# Side-chain substitutions in a nanobody against a helical site

A helical surface that mixes charged, polar and greasy side chains poses a chemical dilemma: a binder must cover the hydrocarbon without stranding polar groups away from water. The target here, the viral A-type inclusion protein from a Chitinophagaceae bacterium, presented such a surface to a 120-residue nanobody. All structures and substitution effects were inferred from computational predictions, not measured.

Target sequence: MRRILIASAVLVLAACNNDSGSTVKSGQKTLADSLEMDVDKGHSQGMGKMGKLTRYQQYTRTLRDSINALPPASRAKLDATLKQLDTLQRQIDSADLEMNKWMEAYRYDSLKDNPELRATYLSGEKIKVEALVGLILSAISKGDSLLPIAKPAGK

Starting nanobody: QVQLQESGGGLVQAGGSLRLSCAASGSTISDYSVGWYRQAPGKQRELVAHSKSRGNAAYADSVKGRFTISRDNAKNTVYLQMNSLKPEDTAVYYCNANRIYGSGDYGRYWGQGTQVTVSS

Co-folded model of the target and the binder:
């Protein structure tokens, strides 16, 4: 007769009856658990910004395409704006790529049988995901500043 | 170049289920990570589920435990199973694919979207 499971199945296990006496492991498990929460927070923050980041990605591309489609004299008047949009596009694309690469590589269940190595791994992943959230927010902030004023007239 | 077509949207009562499909052509979907995004009226587009090219999926907190992303490589298709639907899940749902590894260049490709409407 068993009890409780792990994630969703863990909820069932966590609601179990008492059994349990010396079931709690101490020491390094607590640090790794704290680091896991920090990584999960960064992961959720990054996922939460991906909608706006990718919308700005599409908007920036649309504006660049619109400017590039103008008659040469009109396009030349927007050369500085186009350079700013090119830089923004690269920044957004880089943040998008790095978020996807990190989500591809991150293994939330790595090293669960070795708390010391797990804490080392998660400490590295915390630094990565926090920097990545910073890159995403920076790209969004740049888009907030540039995109409202970059629209060419007439389209 | 991959082309994506969503299907499976529709009207459903709260508590019901739908399965969305994202059918790929022009490339093998297994070379891509795939995300499901949604956009409700008046709201920003949000990423709700992400399927790695290899390994586990990730979900937004608002859908964890209710939505499941899966792949069928034989049909070149990615699915979003949506259970216990709520009116706040009403949105246009988009899949997209991102080539991150392999011989191709970076590229993010979007489908046209499929409407999901959850009535109370």
């Amino acid at each position: 007769m068993r009890r409780i499971l792990i994630a969703s199945a863990v909820l069932v296990l966590a609601a179990c009856n008492n059994d349990s006496g010396s079931t709690v492991k101490s020491g390094q498990k607590t640090l790794a658990d704290s680091l896991e929460m920090d990584v999960d927070k960064g992961h959720s923050q990054g996922m939460g910004k991906m909608g706006k980041l990718t919308r700005y990605q599409q908007y920036t591309r649309t504006l660049r395409d619109s400017i590039n489609a103008l008659p040469p004299a009109s396009r030349a008047k927007l050369d500085a704006t186009l350079k700013q949009l090119d830089t923004l596009q690269r920044q957004i694309d880089s943040a998008d790529l790095e978020m996807n690469k990190w989500m591809e590589a991150y293994r939330y269940d790595s090293l669960k049988d070795n708390p010391e190595l797990r804490a080392t791994y998660l400490s590295g992943e915390k630094i990565k995901v926090e920097a990545l959230v910073g890159l995403i927010l920076s790209a969004i902030s740049k888009g907030d500043s540039l995109l409202p004023i970059a629209k060419p007239a007439g389209k | 170049q991959v082309q994506l077509q969503e299907s499976g949207g529709g009207l459903v009562q709260a508590g019901g289920s739908l399965r969305l499909s994202c059918a790929a052509s022009g490339s093998t979907i297994s070379d891509y990570s795939v995300g499901w995004y949604r956009q409700a009226p008046g709201k920003q587009r949000e990423l709700v589920a992400h399927s790695k090219s290899r390994g586990n999926a990730a979900y937004a907190d608002s859908v964890k435990g209710r939505f499941t992303i899966s792949r069928d490589n034989a049909k070149n298709t990615v699915y979003l199973q949506m259970n216990s639907l709520k009116p706040e899940d009403t949105a246009v749902y988009y899949c997209n694919a991102n080539r991150i590894y392999g011989s191709g260049d970076y590229g993010r490709y979007w489908g046209q979207g499929t409407q999901v409407t959850v009535s109370s």

Numbering runs sequentially along each chain, not by an antibody scheme. Each variant was built from and compared with the reference, the best design at that point.

## N98G

Binder N98, in CDR3, had no assignable contacts because the starting design lacked a reliable pose. When N98G was introduced, the predicted complex was weaker. The variant could not be placed reliably either, leaving the comparison uncertain and unexplained.

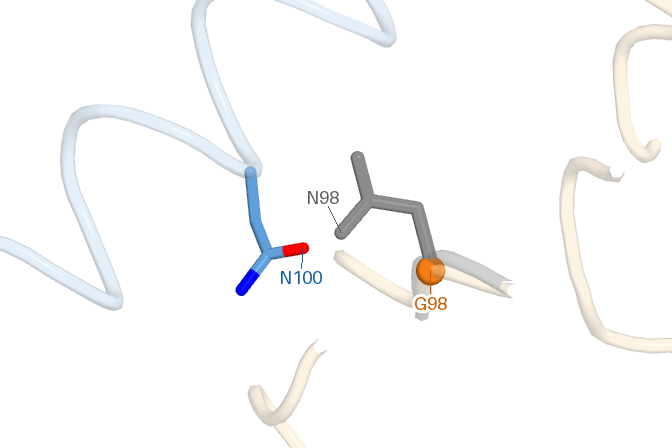
N98G near target N100, with the old binder laid onto the new pose (old side chain gray, new orange, target blue). Each close-up shows one of several predicted models, with close polar atoms joined by dashes; only those that persist from model to model count as bonds in the text.

## S53R

Binder S53, in CDR2, likewise had no defined partner. Relative to the reference, S53R was predicted to bind far better, and it became the new reference. A credible pose emerged, with R53 forming a salt bridge and a backbone hydrogen bond to target E104. The long cationic side chain probably supplied an anchor that serine could not.

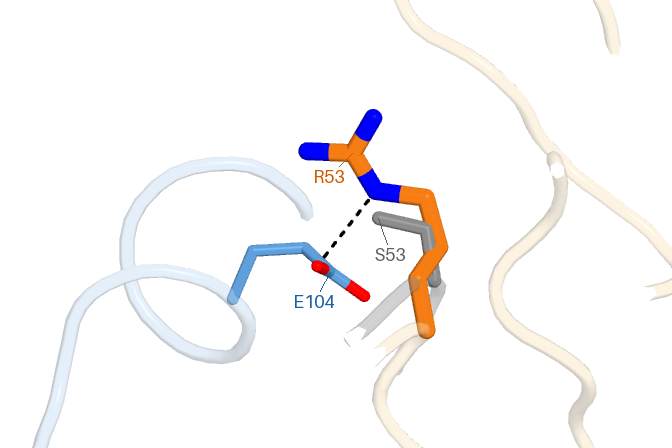
S53R beside target E104.

## S33R

Binder S33, in CDR1, grazed target N100 and E104. Judged against the reference, S33R conferred greatly diminished predicted binding. No dependable pose remained. Despite the nearby acid, arginine may have been too bulky here.

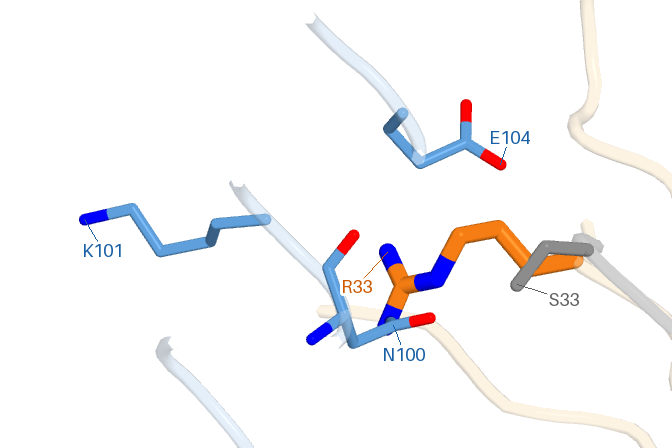
S33R laid onto the earlier pose, near target N100, K101 and E104.

## I100L

Binder I100, in CDR3, rested against target L97 and K101. The I100L variant was a far worse predicted binder than the reference and had no reliable pose. Leucine differs only in its branching, and the contacts did not explain so large an effect.

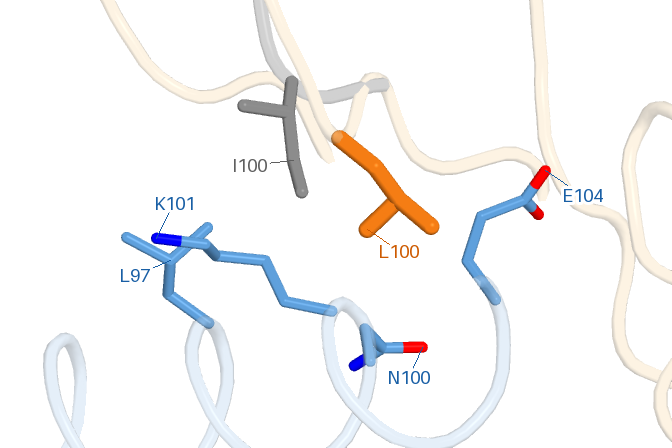
I100L with target L97, N100, K101 and E104.

## S33N

S33N replaced the serine bordering target N100 and E104 with an amide. The modelled complex was much weaker, and its pose became uncertain. Even a modest, neutral enlargement seemed unwelcome.

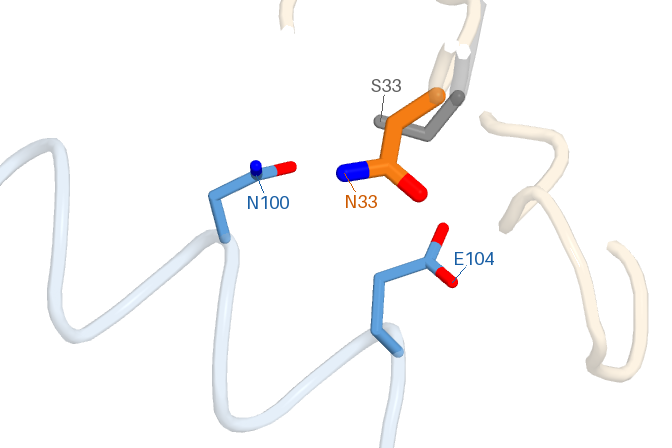
S33N laid onto the earlier pose, near target N100 and E104.

## S33T

S33T added a methyl group to that serine, still at the edge of target N100 and E104. This variant was expected to bind far worse than the reference, again without a trustworthy pose. Since threonine retains a hydroxyl, limited space was the simplest reading of all three substitutions.

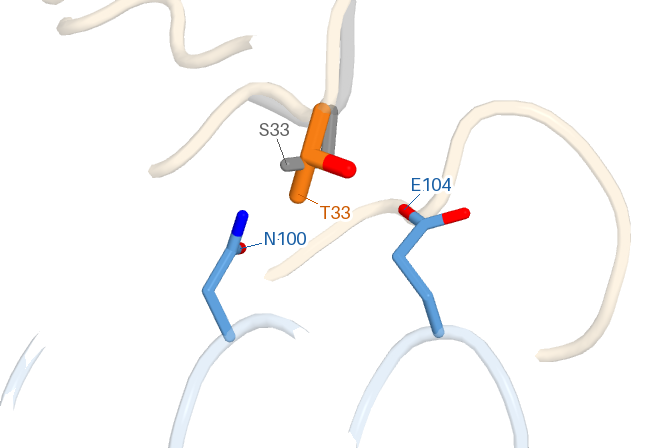
S33T laid onto the earlier pose, near target N100 and E104.

## N98L

In the reference, binder N98 only brushed target N100. N98L conferred greatly improved predicted binding and was carried forward. L98 lay against target N100, and binder Y101 gained contact with target K101. A nonpolar side chain of similar size probably filled the space without the cost of dehydrating an amide.

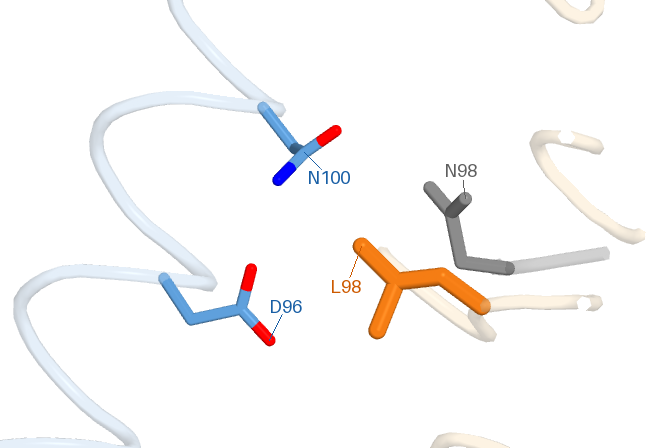
N98L near target D96 and N100.

## L98W

L98W enlarged the leucine that lay against target N100. The variant was a much poorer predicted binder than the reference. W98 touched target L97 and N100, while binder S33 and Y106 gained hydrogen bonds to target E104 and D93, respectively. However, binder R53, A58 and I100 lost their respective packing against target E104, M47 and N100. The indole may have wedged the surfaces apart.

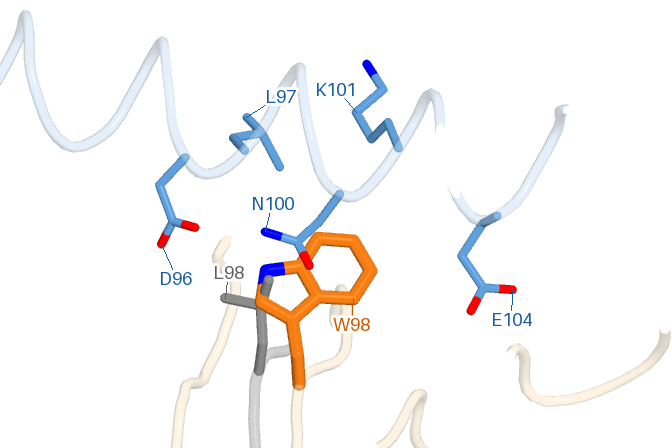
L98W among target D96, L97, N100, K101 and E104.

## R108Q

Binder R108, in CDR3, leaned on target T54 and formed a salt bridge with target D96. With R108Q, the computed complex was far weaker. No reliable pose survived, plausibly because the shorter, neutral glutamine could not replace the ion pair.

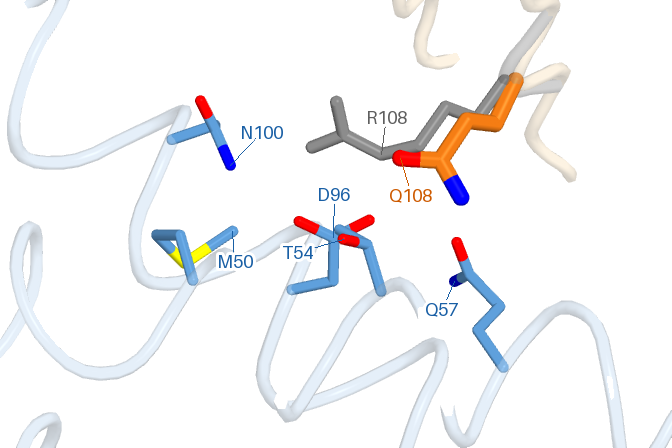
R108Q laid onto the earlier pose, near target T54, Q57 and D96.

## Y101S

Binder Y101, in CDR3, packed against target K101. Relative to the reference, Y101S was predicted to bind about the same and was not adopted. Serine made no persistent target contact, suggesting that the ring had contributed little.

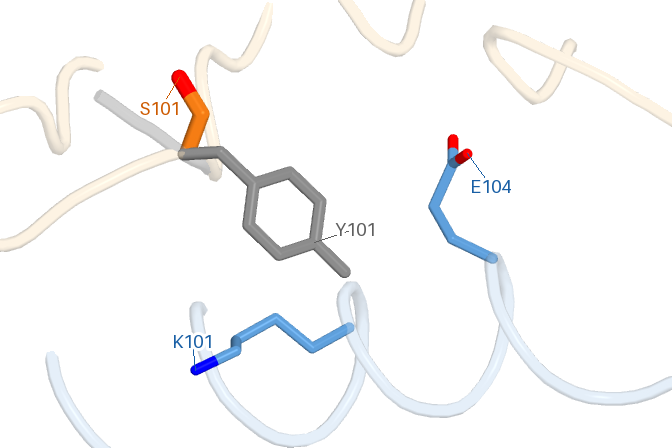
Y101S near target K101 and E104.

## R108Y

R108Y put an aromatic ring in place of the arginine contacting target T54 and D96. It conferred sharply diminished predicted binding, with no credible pose. Neither replacement carried a positive charge, which pointed to the salt bridge as the important feature.

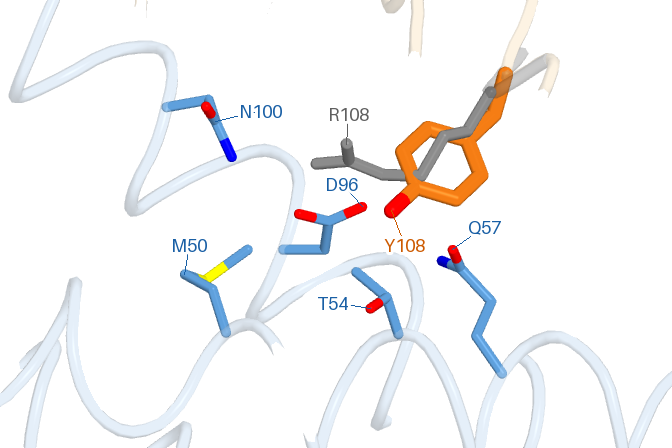
R108Y laid onto the earlier pose, near target T54, Q57 and D96.

## R99K

Binder R99, in CDR3, had no consistent contact with the target. The R99K variant was about as good a predicted binder as the reference, which was retained. Lysine also stayed clear of the target, so the exchange presumably left the interface undisturbed.

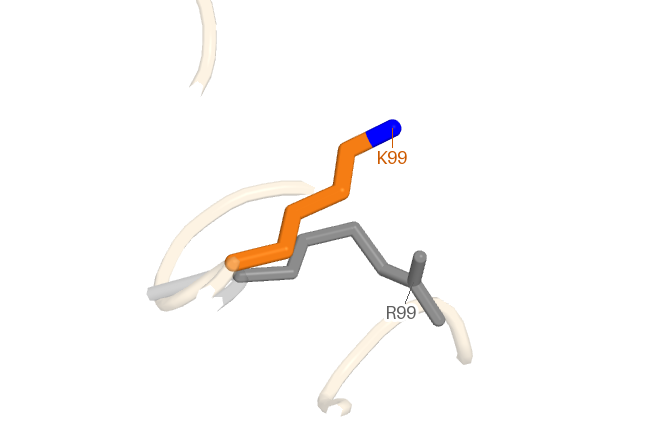
R99K, with no target residue close enough to be drawn.

## K52T

Binder K52, in CDR2, packed against target M103 and E104 and hydrogen-bonded to the M103 backbone. When K52T was introduced, the predicted complex was tighter, and this variant became the reference. T52 kept both packing contacts but not the hydrogen bond, while binder R54 gained one to the backbone of target E104. The compact threonine may have let the loop settle against the helix end.

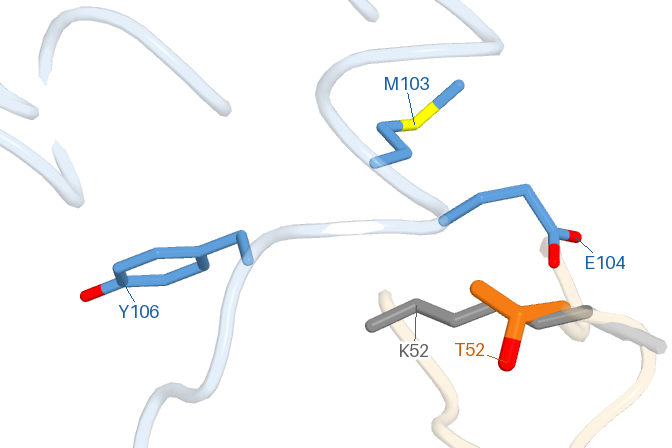
K52T near target M103, E104 and Y106.

## Y106W

Binder Y106, in CDR3, hydrogen-bonded to target Q57 and D96 and lay across target D93, D96 and L97. Y106W was expected to bind much like the reference and was set aside. Tryptophan lost those hydrogen bonds but packed against target Q57, D93 and L97, while binder framework residue R45 gained hydrogen bonds to target T54. These gains may have offset the loss.

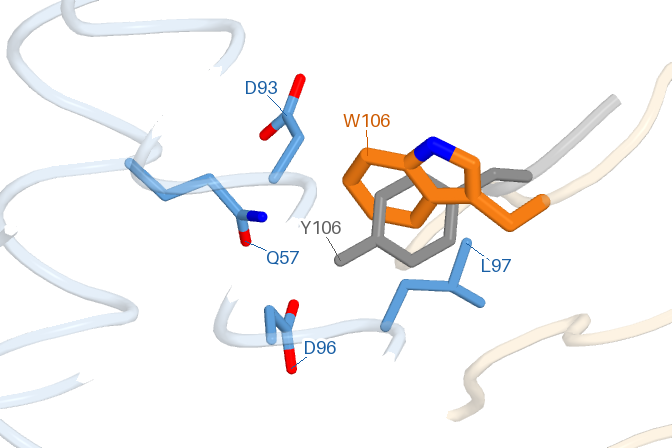
Y106W among target Q57, D93, D96 and L97.

## I100L alongside L98 and T52

Binder I100 now contacted target L97, N100, K101 and E104. In this background, I100L conferred essentially no change in predicted binding, and isoleucine was kept. Leucine preserved all four contacts, although binder R54 lost its hydrogen bond to the target E104 backbone. The better-supported interface may have absorbed a change that the earlier one could not.

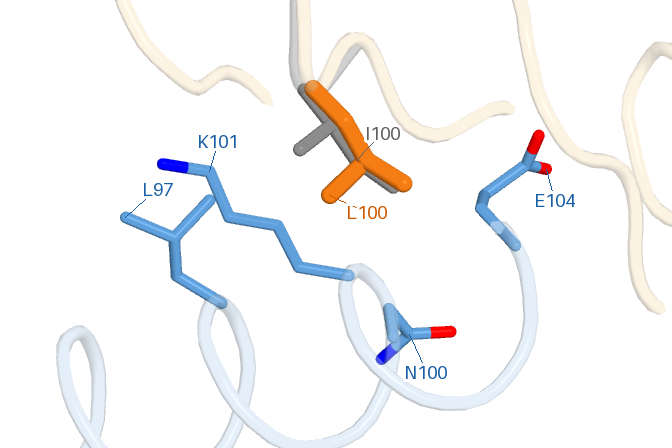
I100L with target L97, N100, K101 and E104.

## Y106A

Y106A removed the binder ring and hydroxyl that engaged target Q57, D93, D96 and L97. The variant was a far worse predicted binder than the reference. The pose changed, leaving A106 in marginal contact with target E104. Given the tolerance of tryptophan, a broad aromatic surface appeared to matter more than the hydroxyl.

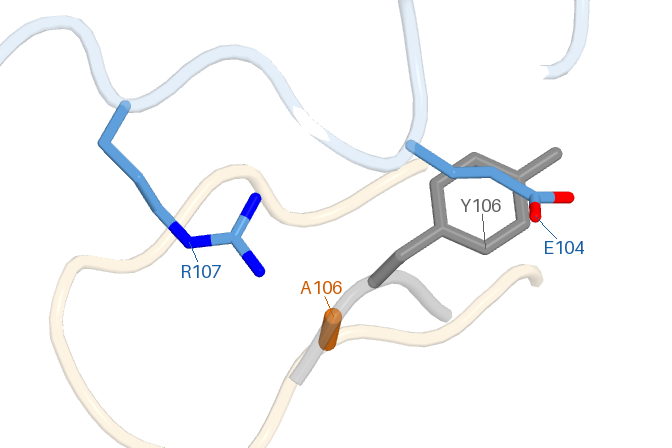
Y106A near target E104 and R107, with the old binder laid onto the new pose.

## N56R

Binder N56, in CDR2, rested on target Y108. With N56R, the modelled complex was scarcely different, and the reference stood. Arginine kept that contact and hydrogen-bonded to the backbone of target Y106, but it also approached target R107. Repulsion between the like charges may have cancelled the gain.

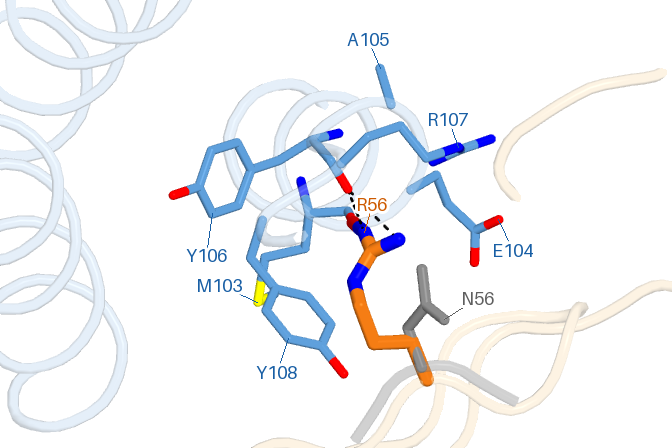
N56R near target Y106, R107 and Y108.

## Y101Q

Binder Y101 by now only skimmed target K101 and E104. Relative to the reference, Y101Q was predicted to bind far worse. The nanobody adopted a different pose, with Q101 loosely bordering target Y106, R107, Y108 and D109. Because serine had been tolerated, albeit before K52T, loss of the ring did not readily explain this result.

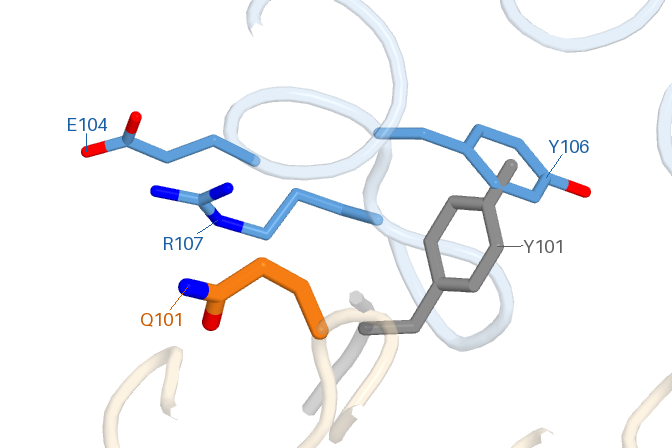
Y101Q near target E104, Y106 and R107, with the old binder laid onto the new pose.

## The resulting design and what the site favored

The best design combined S53R, N98L and K52T. It had a confidently modelled interface and was predicted to bind far better than the starting nanobody.

Final nanobody: QVQLQESGGGLVQAGGSLRLSCAASGSTISDYSVGWYRQAPGKQRELVAHSTRRGNAAYADSVKGRFTISRDNAKNTVYLQMNSLKPEDTAVYYCNALRIYGSGDYGRYWGQGTQVTVSS

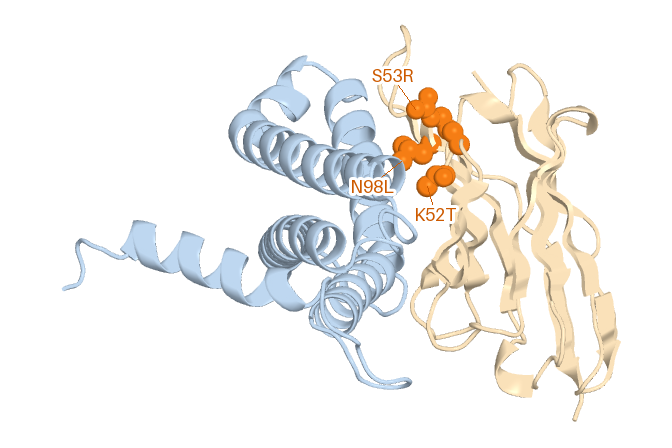
The final complex, with the target pale blue, the binder pale orange and the side chains that differ from the start as orange spheres.

The predictions favored two charged anchors: binder R53 paired with target E104, and binder R108 with target D96. They also favored a medium aliphatic side chain at binder position 98, against target N100, and a large aromatic one at 106, over target D93 and L97. Isoleucine was the safer choice at binder position 100, and threonine was preferred to lysine at 52. Binder Y37, R45, L47, H50, A58 and W110 added contacts around target M47, M50, G51, T54, Q58 and M103, although none was varied.

In the binder, the predictions argued against enlarging S33, placing glycine or tryptophan at 98, removing the charge at 108, truncating the ring at 106, or introducing glutamine at 101. Additional contacts were not sufficient in themselves, and seemed to help only when the existing packing survived and like charges stayed apart.